Single substitutions in a nanobody designed against a DUF1844 protein

The target is a DUF1844 domain-containing protein from the Bacteroidota/Chlorobiota group.

Target sequence: MSESAQNPLDSATPEQKRQFLFMMLVQQHQQIAMVGLGEEENPATNQKEKDRSSAQYAIDTLEMLEAMTEGNRTKEMGDYLTSVLSQLRLKFASTTF

Starting nanobody, numbered sequentially along the chain: EVQLVESGGGLVQPGGSLRLSCAASGFTSGYYFDSWVRQAPGKGLEWIGRIYKESLIIYNPSLKSLVTISRDNSKNTLYLQMNSLRAEDTATYYCARSNFIYFFKFDIWGQGTTVTVSS

In silico complex, binder last:
Amino acid sequence: MSESAQNPLDSATPEQKRQFLFMMLVQQHQQIAMVGLGEEENPATNQKEKDRSSAQYAIDTLEMLEAMTEGNRTKEMGDYLTSVLSQLRLKFASTTF
Amino acid sequence: EVQLVESGGGLVQPGGSLRLSCAASGFTSGYYFDSWVRQAPGKGLEWIGRIYKESLIIYNPSLKSLVTISRDNSKNTLYLQMNSLRAEDTATYYCARSNFIYFFKFDIWGQGTTVTVSS
Repeated sequence: MSESAQNPLDSATPEQKRQFLFMMLVQQHQQIAMVGLGEEENPATNQKEKDRSSAQYAIDTLEMLEAMTEGNRTKEMGDYLTSVLSQLRLKFASTTF
Repeated sequence: EVQLVESGGGLVQPGGSLRLSCAASGFTSGYYFDSWVRQAPGKGLEWIGRIYKESLIIYNPSLKSLVTISRDNSKNTLYLQMNSLRAEDTATYYCARSNFIYFFKFDIWGQGTTVTVSS
């Protein structure tokens, strides 16, 4: 077994690690929202099934992250978060649950 | 021996295109989320997108117009097609594995392949 392929987070600065973890937390809720919107299969069932409360929860969580990190994001963090929220709000508005 | 190996990096002119490959061995990649992640010099890691199974793809929406992720089941290989490349796309590109249950904890990373976009 090889651990020679290094995890790049092991050599990252604390700020770089926080930026990456923030983006992964955003990605996680993007995925939860997409499953709830019926745009992606639920991994537990392998079926596309809409769930309004899960989609709304994920979007609410992303909006909380936006509010709580205002003024304390890199450009990359902000661009990513804004793009995810814009995509999800449009899909939520156009989805019939 | 579980491995992810990236290839296809190199020097490319602005406006050019490049396809990166990520060959998986020691596991069937369709049972995991396979992600592309990049790191520009002196910058943090930026998640590009991921694929699950054959075609269940989620992108970083700020990059969606620049990239296409795909998979070849017969080769257990993930691809990243990049078009209209610009200098800011210069980075080391990694593929990485996670599953949904662990909320995208990446447990396997490749060594990375370097893309340089320069005149």

All structures and effects described here are computed predictions, and none has been confirmed by experiment.

The first mutant, K53F in CDR2, is predicted to weaken binding. In the starting nanobody, K53 forms a salt bridge with target E41 and a hydrogen bond with target N46, both in a loop. Phenylalanine can make neither interaction, which is the likely cost, although the mutant has no reliable bound structure to inspect. The starting design remains the parent sequence.

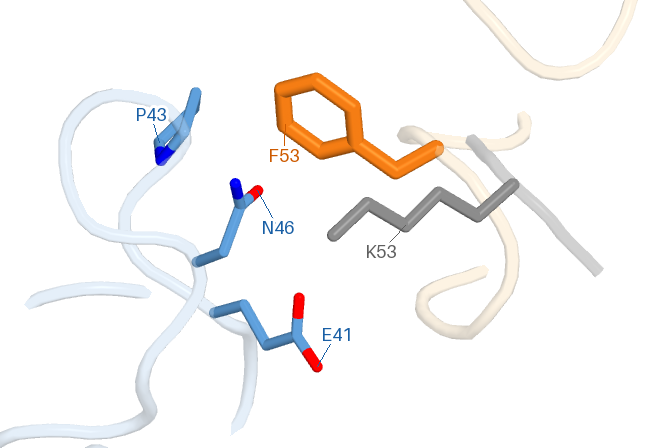
K53F laid onto the parent's pose, with the old side chain in gray, the new one in orange and target E41, P43 and N46 in blue. Here and below, any dashes link polar atoms that lie close in one sampled model; a bond that most other predictions lack is treated as absent in the text.

For R50Q, also in CDR2, the predicted effect is negative. R50 pairs with target E40, the acidic neighbor of E41. Glutamine can still donate hydrogen bonds, but it is shorter and uncharged, so the salt bridge is presumably what it fails to replace. The mutant cannot be placed on the target with confidence, and arginine stays.

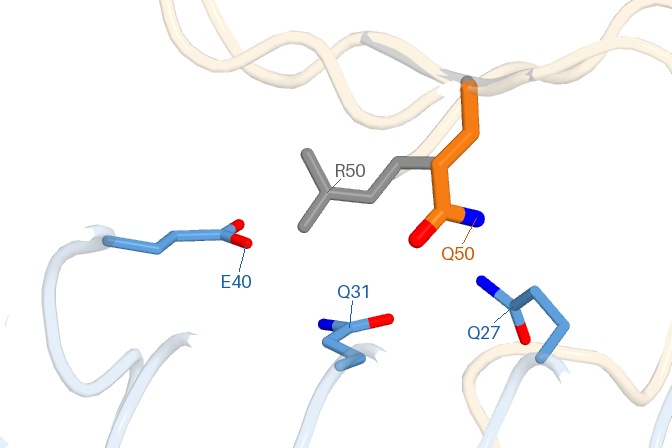
R50Q laid onto the parent's pose, with target Q27, Q31 and E40.

K53N is predicted to weaken binding and is set aside. Asparagine keeps the position polar, but lacks the charge and reach with which lysine engages target E41 and N46, and no dependable binding mode emerges. Since an aromatic and a small polar residue both fall short, I infer that this site favors a long, positively charged side chain.

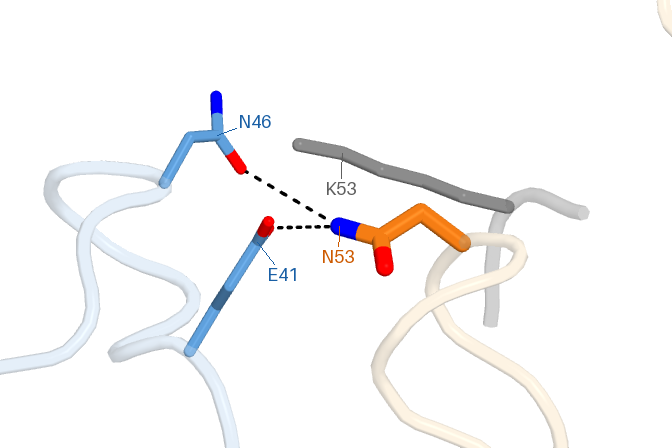
K53N beside target E41 and N46.

In CDR1, F33D has a negative predicted effect. The parent's ring rests against Q31 on a target helix, whereas the mutant's placement is uncertain. Aspartate offers much less packing surface and adds a negative charge to a binder that faces target E40 and E41. Either could contribute, and F33 is retained.

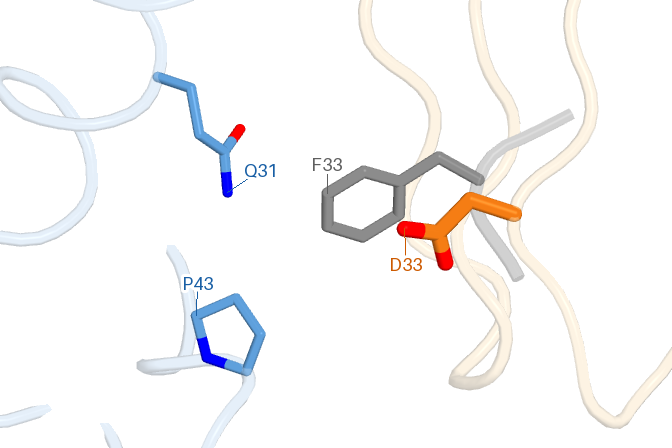
F33D with target Q31 and P43.

F100V, in CDR3, leaves predicted binding about the same. F100 lies against P43 in the target loop, while the smaller valine makes no consistent contact. Binder E46 also loses touch with target M23. The ring's contact with the proline therefore seems to be worth little on balance, and the parent sequence stays as it is.

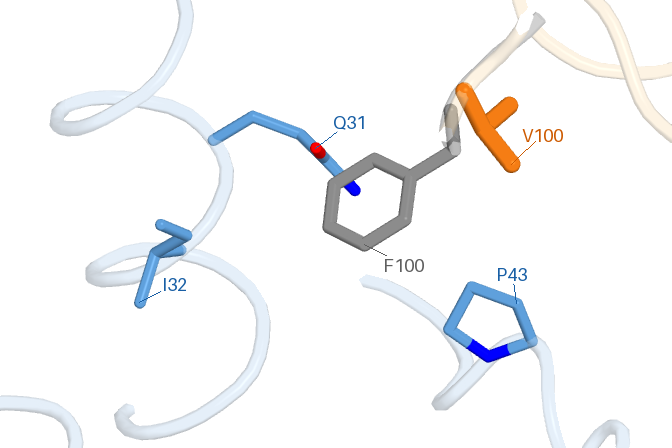
F100V with target Q31, I32 and P43.

The predicted effect of F103Y, further along CDR3, is neutral. Both rings sit against Q28 on the target helix, and the added hydroxyl finds no hydrogen-bond partner on the target. The two side chains apparently do the same job, and the substitution is not carried forward.

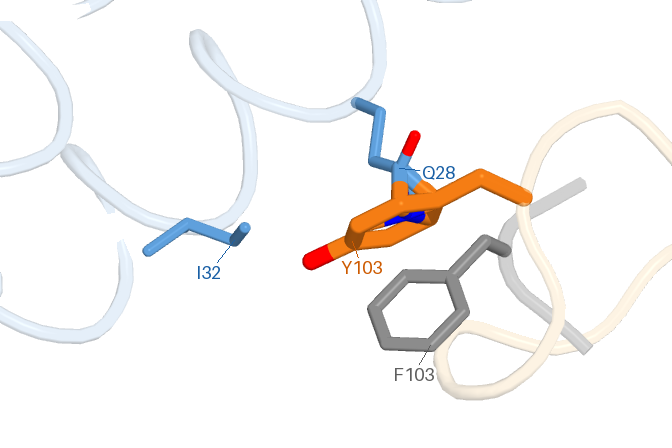
F103Y near target Q28 and I32.

Y52A, in CDR2, makes essentially no difference to predicted binding. The tyrosine only grazes target N46, and alanine has no lasting contact. Elsewhere, binder Y31 comes against target P43, while binder E46, L56 and I58 lose their contacts with target M23, E41 and Q30, respectively. That so large a side chain can go suggests it is peripheral to the interface. The parent keeps Y52.

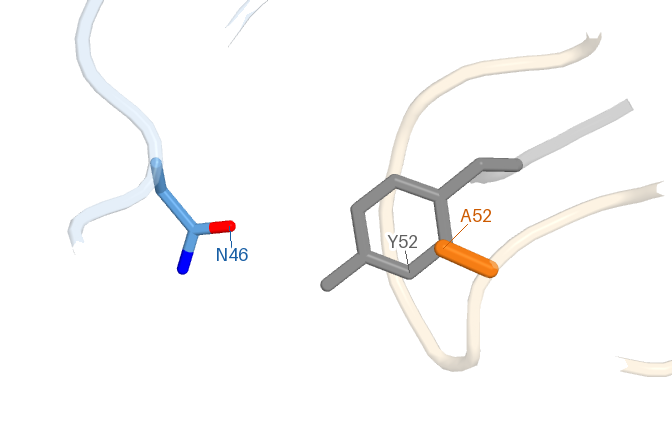
Y52A next to target N46.

I58L, in CDR2, is predicted to strengthen binding, and this mutant becomes the parent sequence. Isoleucine touches target Q30, Q31, M34 and E40, whereas leucine settles against Q27, Q30 and Q31, all on the helix. The salt bridge from binder K53 to target E41 drops out of this model. Moving the branch one carbon away from the backbone may fit the glutamine-lined surface better, but the contacts alone do not explain the gain.

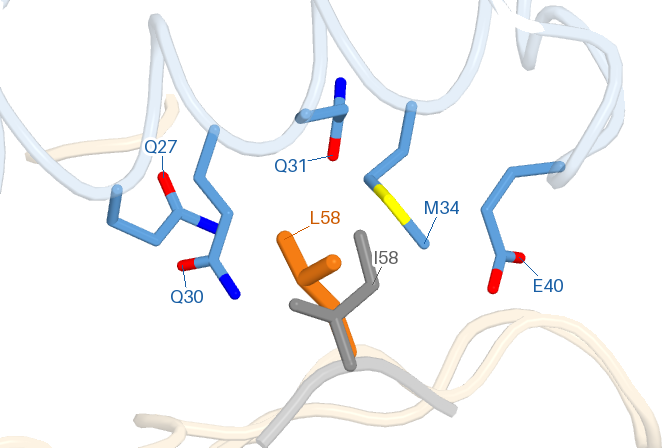
I58L among target Q27, Q30, Q31, M34 and E40.

With R50Y, the predicted effect is strongly negative. In the current parent, R50 donates a hydrogen bond to target Q31. Tyrosine puts a rigid, neutral ring in place of a flexible, charged chain, and the complex is no longer confidently modelled. Together with R50Q, this suggests that hydrogen-bonding ability is not enough here without arginine's length and charge, so R50 stays.

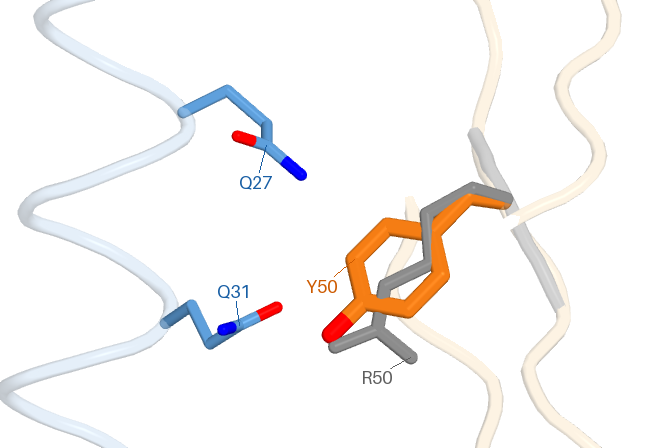
R50Y laid onto the parent's pose, with target Q27 and Q31.

F106Y, in CDR3, has a positive predicted effect and joins I58L in the parent sequence. The ring keeps its nonpolar contacts with target F20 and M24, and the residue now also forms a hydrogen bond with target Q27. Tyrosine plausibly suits this spot because a hydrophobic patch meets a polar stretch of helix there. The surroundings adjust too: the backbone of binder L45 gains a hydrogen bond to target Q19, and binder E46 and W47 reach target E76 and M23, respectively. Meanwhile binder L58 leaves target Q27, and binder W109 loses its hydrogen bond to target N7.

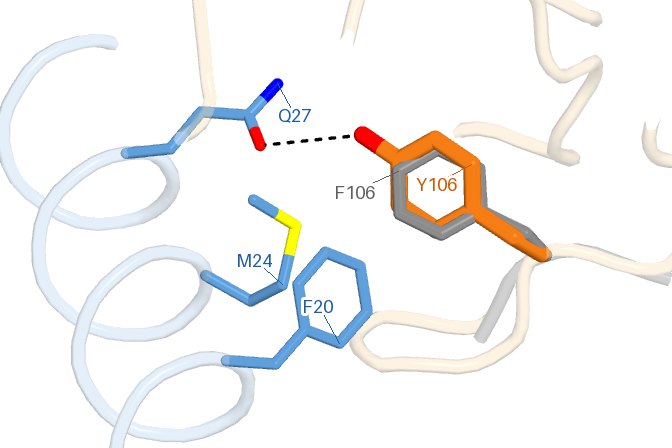
F106Y with target F20, M24 and Q27.

L58F is predicted to weaken binding sharply. Leucine fits against target Q30 and Q31, while the phenylalanine mutant yields no trustworthy arrangement of the two proteins. Both residues are hydrophobic, so shape is the likelier problem: a broad, flat ring may not fit so close to the helix. Leucine is kept.

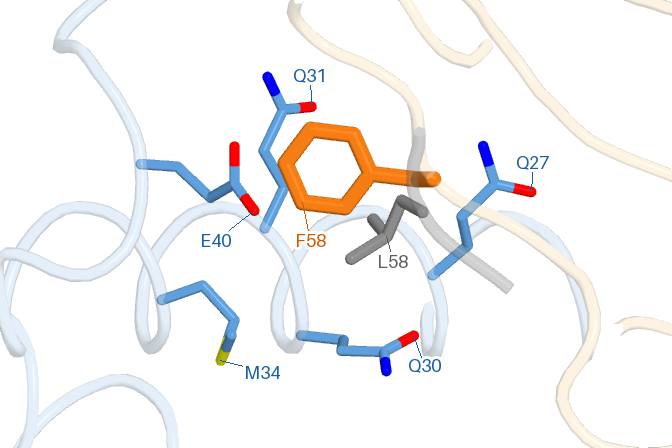
L58F among target Q27, Q30, Q31, M34 and E40.

The substitution L58W has a large negative predicted effect and is dropped. An even bigger ring now replaces the leucine that meets target Q30 and Q31. The mutant's position on the target is too uncertain to show a particular clash, but the result agrees with the idea that space here is limited.

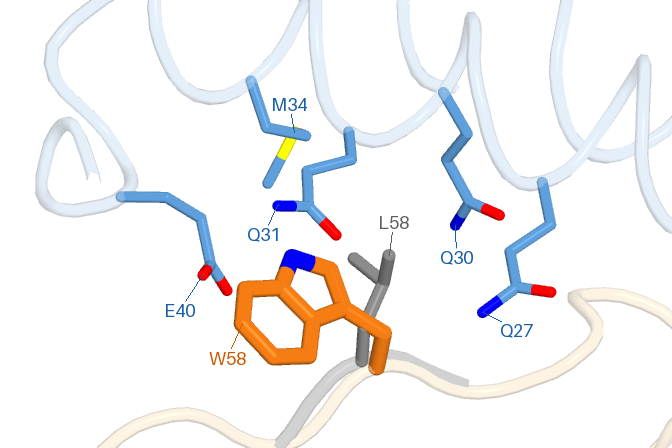
L58W laid onto the parent's pose, with target Q27, Q30, Q31, M34 and E40.

Y106K is predicted to weaken binding greatly. Tyrosine covers target F20 and M24 while bonding to Q27, and with lysine the prediction does not settle on a bound structure. Lysine could in principle donate a hydrogen bond, but it lacks the ring and would bring a charge against a nonpolar patch, which is probably costly. The parent retains Y106.

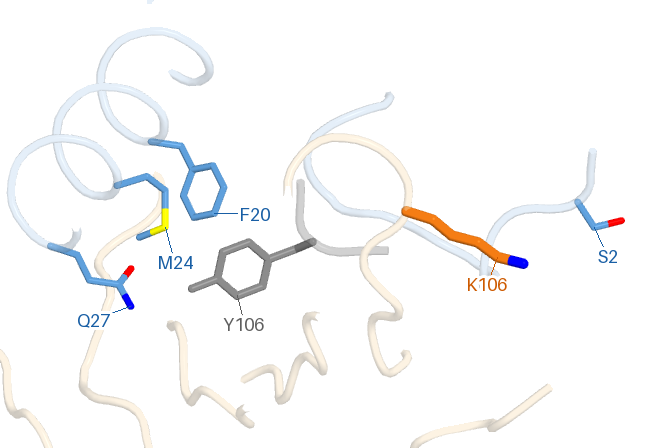
Y106K laid onto the parent's pose, with target S2, F20, M24 and Q27.

For L58Y, the predicted effect is strongly negative. Tyrosine keeps leucine's contact with target Q30, gives up Q31, and reaches E40, to which it hydrogen bonds. Binder R50 and W109 gain hydrogen bonds to target Q27 and N7, respectively, and binder F103 meets target M24. In the framework, however, K43 loses both its backbone hydrogen bond to target Q16 and its salt bridge with target E76, and L45 loses its backbone bond to target Q19. My reading is that a ring at 58 disturbs how the whole nanobody sits, which would fit all three aromatic mutants. L58 remains.

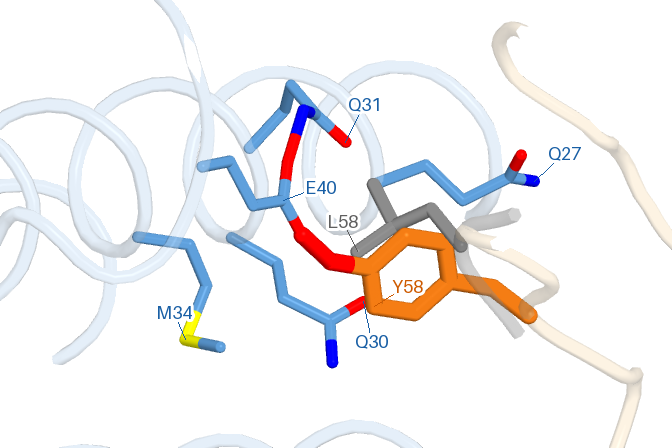
L58Y among target Q27, Q30, Q31, M34 and E40.

Y106N is predicted to weaken binding by a wide margin, so the parent is unchanged. Asparagine has a polar end, but is probably too short to reach target Q27 and too small to cover target F20 and M24 as tyrosine does. No reliable model of the complex is available to check this.

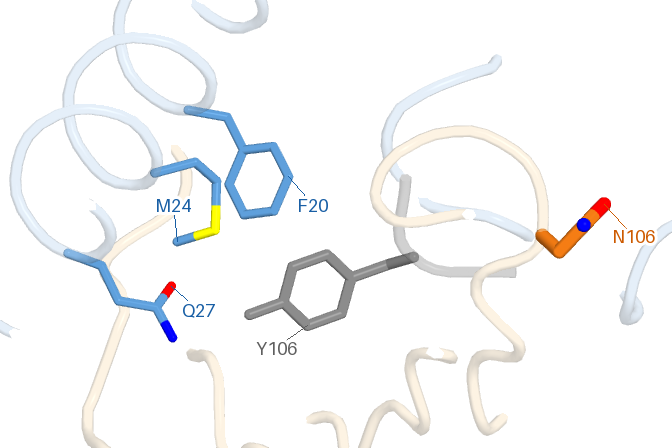
Y106N laid onto the parent's pose, with target F20, M24 and Q27.

The predicted effect of F100N, in CDR3, is positive, and the substitution enters the parent sequence. The ring's contact with target P43 disappears, and asparagine makes no persistent contact in its place, so the interface offers no direct explanation. Valine also removed the ring without any benefit, which points to something particular to asparagine, perhaps its compatibility with solvent or its influence on the shape of the loop.

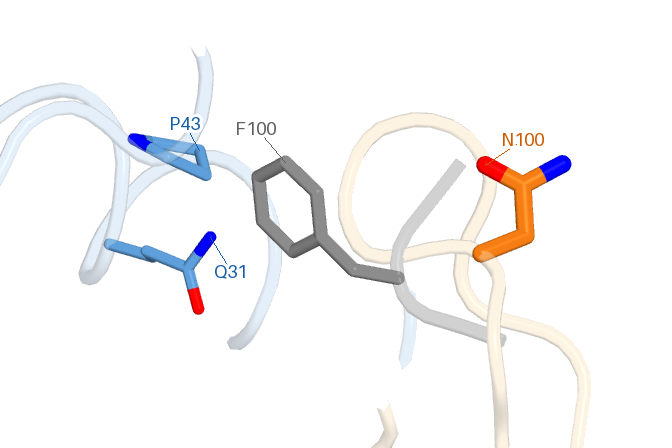
F100N with target Q31 and P43.

Y106S is predicted to weaken binding and is not kept. Serine maintains none of tyrosine's contacts with target F20, M24 and Q27. The loss spreads along CDR3, as binder I101 parts from target P43 and binder F104 from target Q27 and Q31. The ring at 106 may thus help position the rest of the loop as well as touching the target itself.

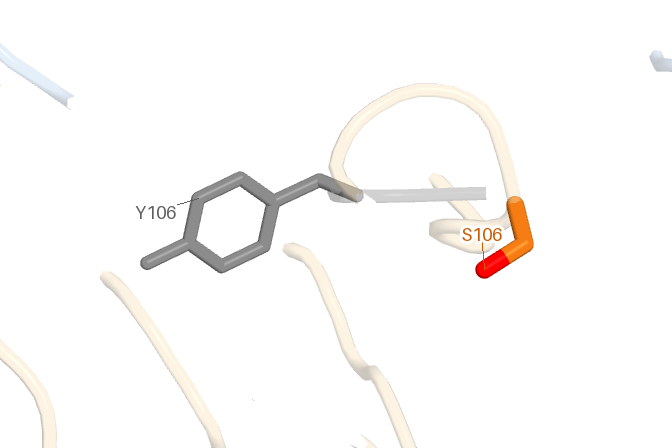
Y106S with the parent laid onto the mutant's pose and no target residue close enough to be drawn.

K53F, made on the current parent, has a strongly negative predicted effect. In this parent, K53 again forms its salt bridge with target E41. Phenylalanine cannot supply that pairing, and the mutant has no well-defined placement. As in the starting design, the acidic loop appears to favor a positive partner, and lysine stays.

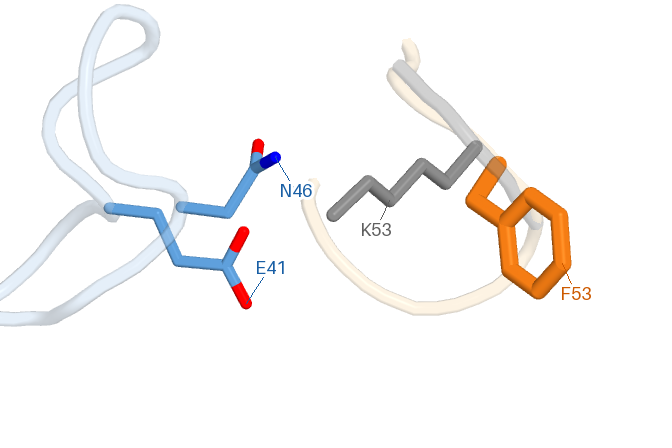
K53F laid onto the current parent's pose, with target E41 and N46.

The best design of the series is I58L+F106Y+F100N. It is predicted to bind far more strongly than the starting nanobody, and its interface is modelled with moderate confidence.

Final sequence: EVQLVESGGGLVQPGGSLRLSCAASGFTSGYYFDSWVRQAPGKGLEWIGRIYKESLILYNPSLKSLVTISRDNSKNTLYLQMNSLRAEDTATYYCARSNNIYFFKYDIWGQGTTVTVSS

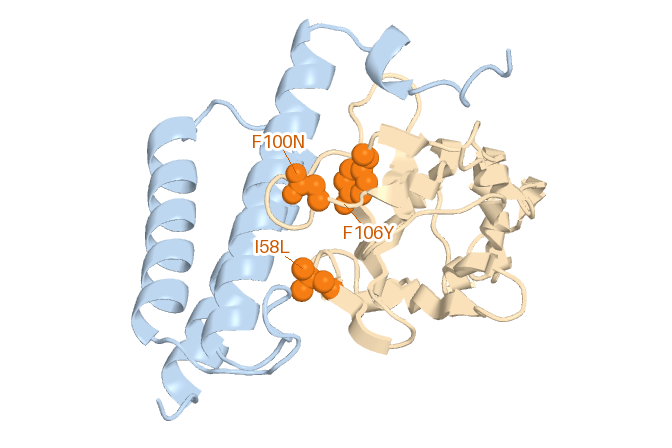
The whole final complex, with the target in pale blue, the binder in pale orange and the side chains of I58L+F106Y+F100N as orange spheres.

The predictions favor a binder that covers the target's nonpolar surface and meets its acidic loop with positive charge. Much of the covering falls to the framework: binder V37, L45 and W109 gather around target F20, binder W47 lies on target M23, M24, Q27 and Y80, and binder P61 rests on the helix bearing target Y80 and V84. These positions were not varied, so their importance is inferred from contacts alone.

Among the binder positions that were varied, the predictions favor tyrosine at 106, with a ring for target F20 and M24 and a hydroxyl for Q27, and leucine at 58, a compact aliphatic fit against target Q30 and Q31. They favor arginine at 50 and lysine at 53, opposite target E40 and E41, and asparagine at 100, although it has no steady partner. Alanine at 52 and tyrosine at 103 are tolerated. The changes to avoid, by these predictions, are aromatic rings at 58, neutral replacements at 50 or 53, aspartate at 33, and lysine or a small polar side chain at 106.